# Designing a nanobody against a Vigna wall-associated receptor kinase protein

The target is a wall-associated receptor kinase galacturonan-binding domain-containing protein from Vigna.

Target sequence: MRMWRERSLIVLVFLLHQIDGGDGCSPSSCGKITNISYPFRLKGDPKVCGRYELSCENNITVLSLFSGTFRVEAINYNNFTIRVADPGLQPTNCSLPRYFLSPTNFTDFDYALSPPNLGWYRDWPDDSDKFLYEYIKFLYEYIVFLNCSHGVRGNHKYVSAGGCVNWESKGYMYAFAGDLSAEDLEVGCEVKLVAPTSWWGLDTNNYSYAIIHKALLYGFQLSWIRLACHDRCSYYFDCHFHSSSLRLQCQNQGMT

Starting nanobody, numbered sequentially rather than by an antibody scheme: EVQLVESGGGVVQPGGSLRLSCAASGFTFSTSLMTWYRQAAGIERELIAAISPNGRTFYVDSVKGRFTISRDNSENTMYLQMNSLRAEDTGLYYCARLDGPGAVLGSGDSDYGSWGQGTLVTVSS

Every structure and every verdict on binding here comes from prediction, not measurement.

## The CDR2 loop

Is the trio Leu33Trp, Arg56Trp and Gly102His neutral as far as binding goes? No, it is predicted to be highly detrimental. In the starting binder, Leu33 rests against target Phe138 and Trp200, while Gly102 only grazes target Pro116. Binder Arg56 forms a salt bridge with target Glu141 and hydrogen-bonds to the target backbone at Lys137 and Phe138. The variant cannot be placed reliably on the target, and no single change can be blamed. The start remains the incumbent, our best design so far.

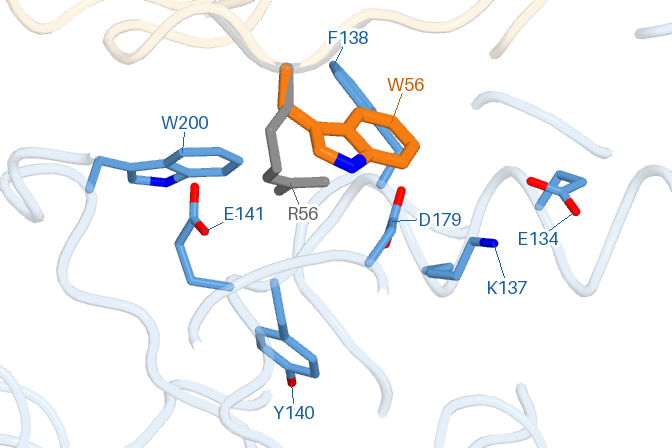
Arg56Trp on the earlier pose, with the old side chain gray, the new one orange, and target residues including Phe138 and Glu141 blue. Only one of the repeated predictions is pictured each time, with dashes for its possible hydrogen bonds; the description keeps to bonds found in a majority of the models.

Can we order Arg56Ile, Gly100Pro and Asp111Leu together without worrying about losing binding? No, predicted binding drops sharply. Isoleucine cannot make arginine's polar contacts, and leucine cannot replace Asp111's hydrogen bonds to target Ser244. Binder Gly100 has no steady partner, though proline could constrain its loop. No convincing complex emerges to separate these effects.

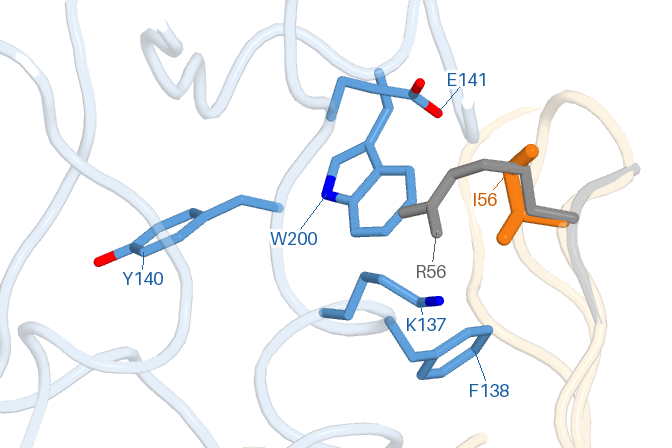
Arg56Ile overlaid on the earlier pose, near target Lys137, Phe138 and Glu141.

How does Arg56Ile rate alone: helpful, harmful or neutral? Very harmful in the prediction, again with no dependable pose. This change alone could account for the previous round's loss. A short, branched hydrocarbon presumably has little to offer target Glu141 or the nearby backbone carbonyls.

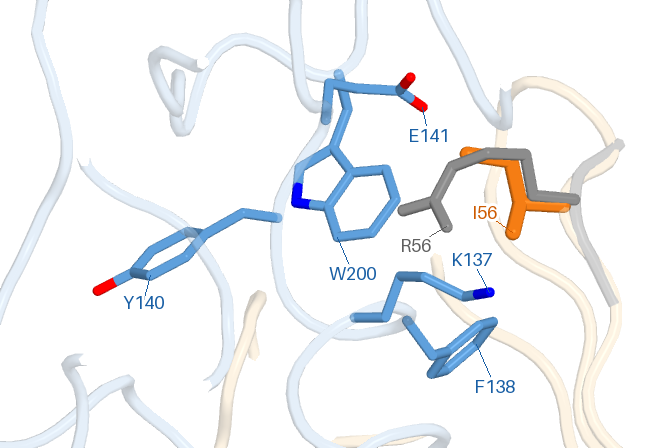
The lone Arg56Ile change on the earlier pose, beside target Phe138, Tyr140 and Glu141.

Do Ser52Trp, Arg56Glu and Ser107Asn make this binder stickier? No, it is modelled as far less sticky, and its placement is uncertain. Glutamate would face target Glu141 with a like charge, and tryptophan may crowd the spot where little Ser52 meets target Phe138. Binder Ser107 has no lasting contact to lose.

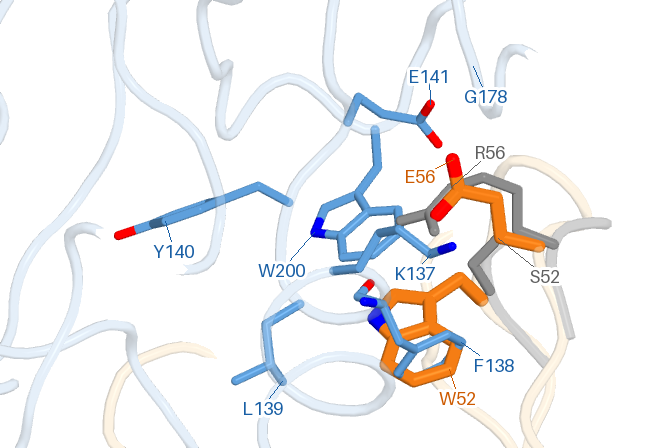
Arg56Glu and Ser52Trp on the earlier pose, among target Phe138, Glu141 and Trp200.

Do Pro53Phe and Phe58Val cost us anything? Yes, much of the predicted binding is lost, along with any trustworthy pose. Binder Pro53 sits against target Trp200, and binder Phe58 lies across Phe131, Glu134, Tyr135 and Phe138 on a target helix. Valine probably covers too little of that surface, while replacing proline may reshape the loop. The start is still the incumbent.

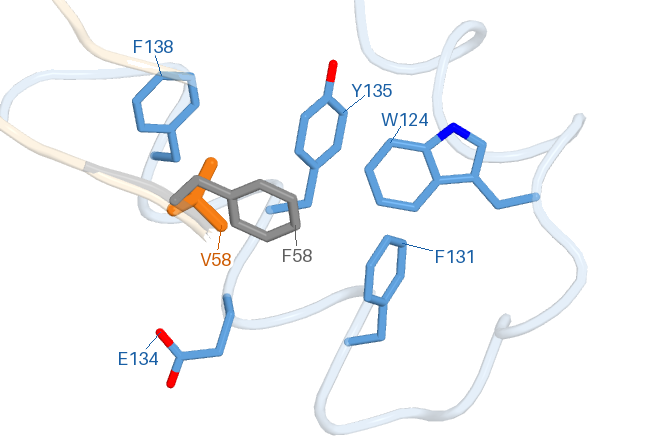
Phe58Val on the earlier pose, facing target Phe131, Glu134, Tyr135 and Phe138.

## The CDR3 loop

Does Gly102Tyr leave binding better or worse than the incumbent's? Better, by prediction, and it is carried forward. Where glycine merely brushes target Pro116, tyrosine packs against target Trp120 and Cys239 and hydrogen-bonds to Trp120 and the backbone of Tyr236. The pose shifts, bringing binder Leu98 onto target Asn117 and binder Pro101 onto target Ile225, while binder Asp111 loses a hydrogen bond to target Ser244. The gain could come from the ring, the repositioning or both.

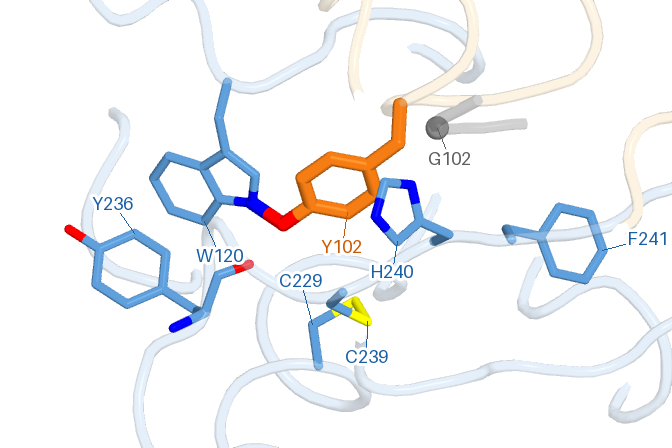
Gly102Tyr near target Trp120, Tyr236 and Cys239, with the old binder laid onto the new pose.

Are Val104Trp and Asp111Gln a neutral pair? Yes, computed binding is about the same, so the incumbent stays. Position 104 trades glancing contact with target Tyr121 and Tyr135 for equally light contact with Trp120 and Asp123, so the larger ring seems to go unused. Position 111 leaves target His242 and skims Phe241, while binder Val60 picks up target Phe131.

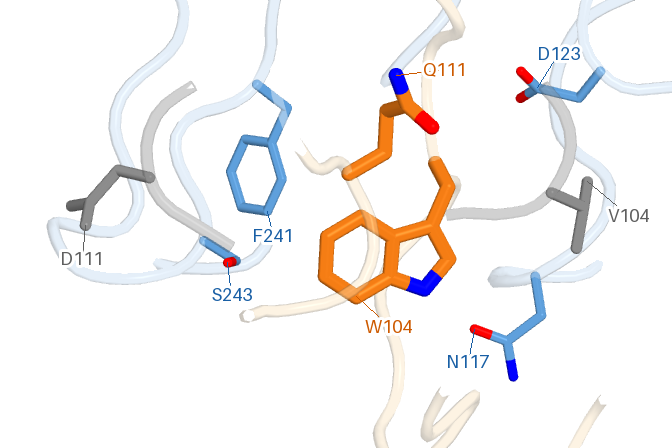
Asp111Gln and Val104Trp with target Asp123 and Phe241, the old binder overlaid on the new pose.

Can we safely order Leu105Arg with Ser107His? Yes, binding is expected to improve, and both join the incumbent. Leucine hardly reaches target Gly119 and Trp120, whereas arginine lies against target Asp123 and hydrogen-bonds to the backbone there and at Trp124. Binder Pro101 gains a backbone hydrogen bond with target Trp120, and binder Val104 settles against target Trp124 and Phe131. Position 107 has no steady contact either way, so arginine is the likelier contributor, though it is not tested alone.

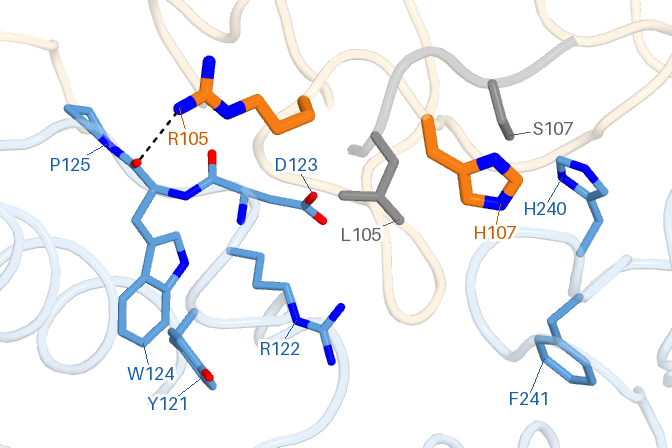
Leu105Arg and Ser107His, with target residues including Asp123 and Trp124.

Do Leu98Asn and Tyr102Gly help, hurt or make no difference? They make little predicted difference and are not kept. Position 98 swaps packing against target Tyr135 for a hydrogen bond to it, plus one from its own backbone to target Asn117. Glycine gives up tyrosine's contacts, which now span target Trp120 and Tyr236 through Cys239. The pose shifts and other contacts go too, so the contacts alone do not explain the tie.

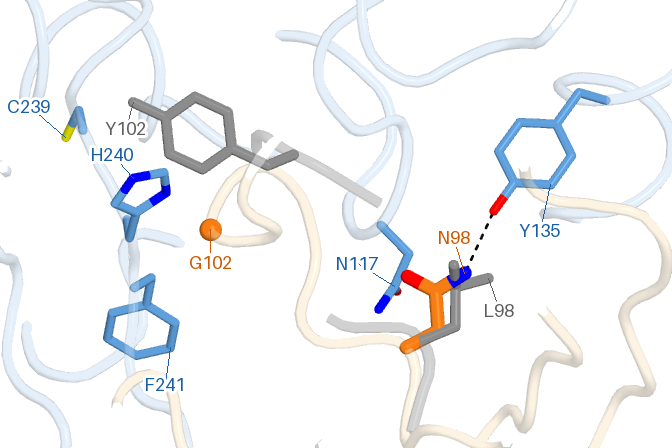
Tyr102Gly and Leu98Asn with target Asn117, Tyr135 and Cys239, the old binder set on the new pose.

## Across CDR2 and CDR3

Do Asn54Asp and Ser110Lys make the binder stickier? No, it is predicted to be less sticky. Binder Asn54 rests on target Trp200, and aspartate there puts a negative charge close to target Glu141. Position 110 only skims target His242 before and after, which makes repulsion at 54 the likelier cause. The pose also moves, and binder Tyr102 loses contacts with target Tyr236 and Phe237.

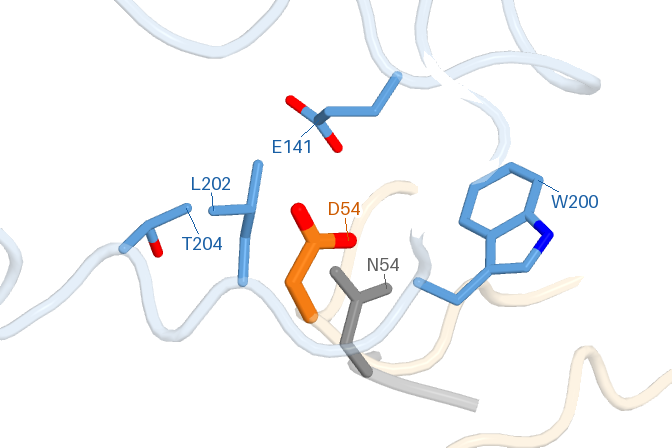
Asn54Asp beside target Glu141, Trp200, Leu202 and Thr204.

Is there a price for Gly100Leu with Pro101Gly? No, modelled binding holds, though the incumbent stays. Position 100 exchanges a backbone hydrogen bond to target Asn117 for packing against Asn79, Pro116 and Phe241. Position 101 loses its backbone bond with target Trp120 and most of its contact with Ile225. As the pose shifts, binder Tyr102 also sheds contacts, so gains and losses may simply cancel.

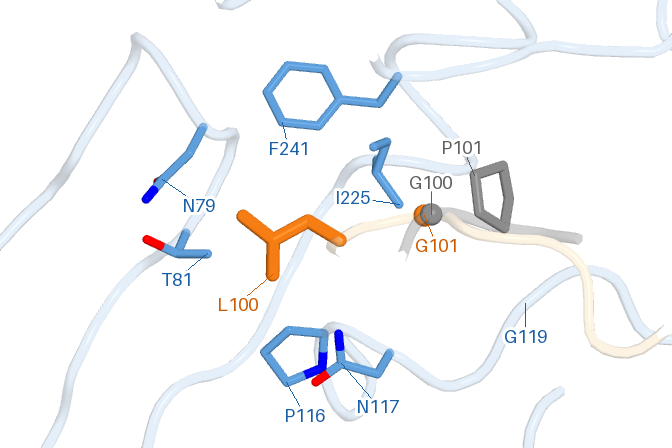
Pro101Gly and Gly100Leu among target Asn79, Pro116, Ile225 and Phe241.

Do Tyr102Gly and Tyr112Phe leave binding better or worse? Neither: the prediction is about equal, and the pair is set aside. Position 112 moves from target His242 to His240, and glycine at 102 again has no steady partner. A few other CDR3 contacts disappear as well. Tyr102 looks dispensable despite its earlier benefit, perhaps because binder Arg105 now helps hold the loop.

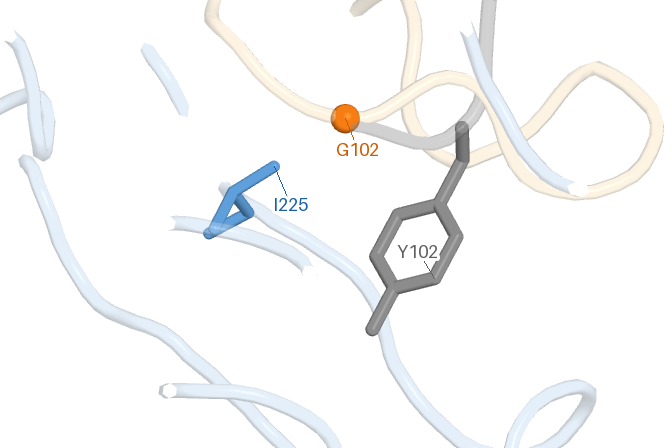
Tyr102Gly and target Ile225, with the old binder superimposed on the new pose.

## Around target Asn117, Phe138 and Trp200

Is Ser52Trp with Arg105Ala neutral for binding? No, it is computed to be severely detrimental, leaving no credible pose. Binder Ser52 nestles against target Phe138 and Trp200, where tryptophan may not fit. Alanine cannot reproduce arginine's bonds to the target backbone at Asp123 and Trp124. Either change could be responsible.

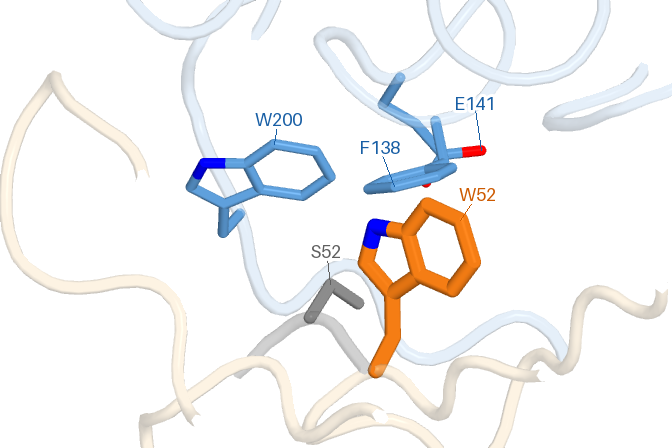
Ser52Trp next to target Phe138, Glu141 and Trp200.

Can we order Leu98Asn alone without risking binding? Yes, predicted binding holds steady, and the incumbent is unchanged. Packing against target Tyr135 again gives way to hydrogen bonds with Tyr135 and Asn117. Binder Leu33 loses touch with target Trp200, and binder Arg56 with the backbone of target Lys137. Position 98 seems to accept either a greasy or a polar side chain of this size.

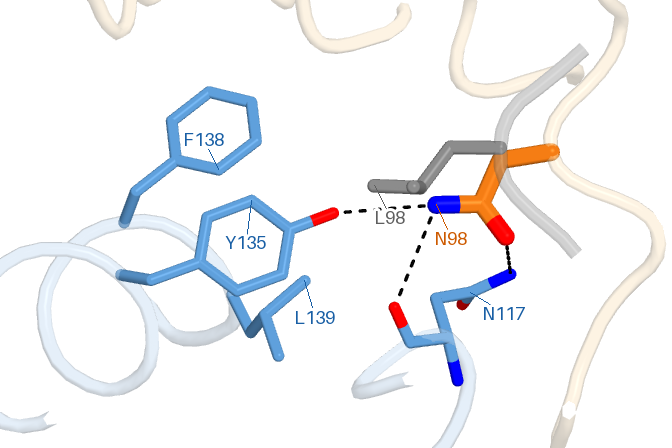
Leu98Asn with target Asn117, Tyr135, Phe138 and Leu139.

How do Ser52Lys, Leu98Asn and Tyr102Gly rate together: helpful, harmful or neutral? They are predicted to help, and this design becomes the incumbent. Lysine keeps serine's packing against target Phe138 and Trp200, adds Leu139, hydrogen-bonds to the backbone of Phe138 and Tyr140, and forms a salt bridge with Glu141. Its slim hydrocarbon stem and charged tip appear well matched to an aromatic patch with an acid beside it.

In the shifted pose, binder Asn98 hydrogen-bonds to target Asn117, Gly102 makes only faint contacts, and binder Leu47 gains a backbone bond with target Asp123. Because Leu98Asn and Tyr102Gly were neutral as a pair, lysine earns the credit in this background.

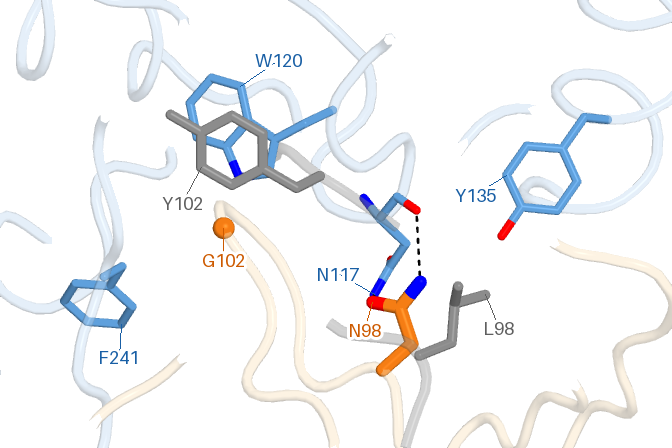
Tyr102Gly and Leu98Asn near target Asn117, Trp120 and Tyr135, the old binder laid onto the new pose.

Do Leu33Ile and Lys52Asp make the binder any stickier? No, it is predicted to be far less sticky, with no reliable placement. Aspartate lacks lysine's reach and reverses the charge near target Glu141, making it the main suspect. Still, isoleucine's different branching could disturb Leu33's fit against target Asn117, Phe138 and Trp200.

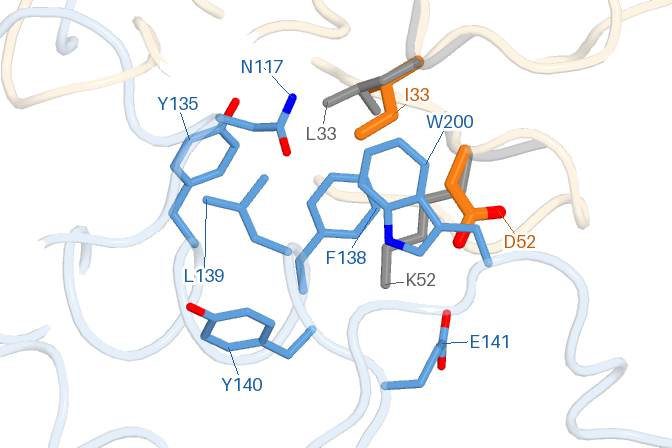
Lys52Asp and Leu33Ile on the earlier pose, with target Phe138, Glu141 and Trp200.

Do Leu33Asp, Ala50Asn and Tyr112Gly cost us binding? Yes, the predicted loss is large, and the complex becomes uncertain. Binder Leu33 and Ala50 both touch target Phe138, where burying polar groups is probably costly. Glycine removes the Tyr112 ring that leans on target His240, and may loosen that position's backbone bond to target His242. These effects cannot be told apart here.

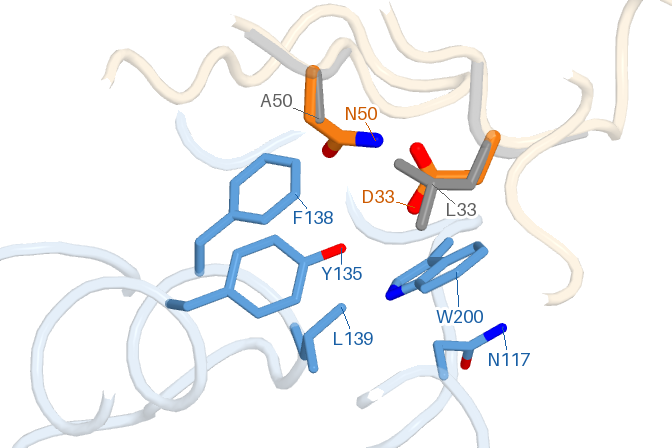
Leu33Asp and Ala50Asn on the earlier pose, near target Asn117, Phe138 and Trp200.

## The whole interface

The best design carries Ser52Lys, Leu98Asn, Leu105Arg and Ser107His, with position 102 back at glycine. It ranks far above the start in predicted binding, and its interface is modelled with confidence.

Final sequence: EVQLVESGGGVVQPGGSLRLSCAASGFTFSTSLMTWYRQAAGIERELIAAIKPNGRTFYVDSVKGRFTISRDNSENTMYLQMNSLRAEDTGLYYCARNDGPGAVRGHGDSDYGSWGQGTLVTVSS

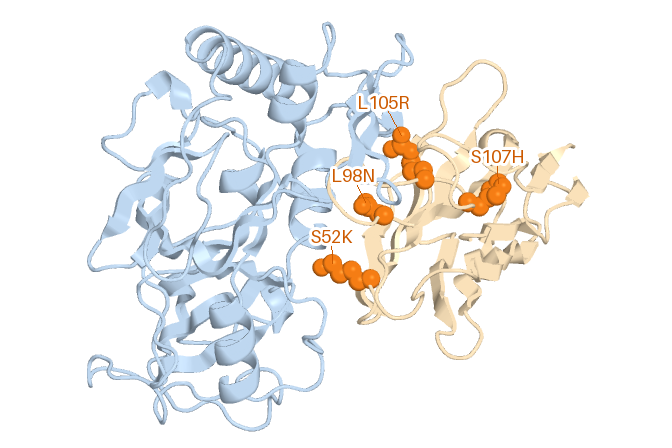
The final complex, with the target pale blue, the binder pale orange, and side chains that differ from the start as orange spheres.

The predictions favor long, positively charged side chains at binder positions 52 and 56. Both reach target Glu141, and Arg56 also pairs with target Asp179 in the final model. They also favor keeping the nonpolar surface around them: binder Leu33, Ala50 and Pro53 over target Phe138 and Trp200, and an aromatic Phe58 along the target helix.

CDR3 appears more forgiving. Leucine or asparagine serves at 98, and tyrosine at 102 becomes optional in later designs. Arg105 with His107 is favored as a pair, although neither is among the final model's main contacts. There, binder Pro101 packs near target Pro116 and Ile225, binder Tyr112 meets target His240 and His242, and framework residues Leu47 and Asp61 add support.

The predictions argue against giving up Arg56, and against acids at binder positions 52, 54 or 56. Tryptophan at 52, polar groups at 33 and 50, and a smaller side chain at 58 also look unwise. Of these warnings, only the one about losing Arg56 rests on a change tested alone.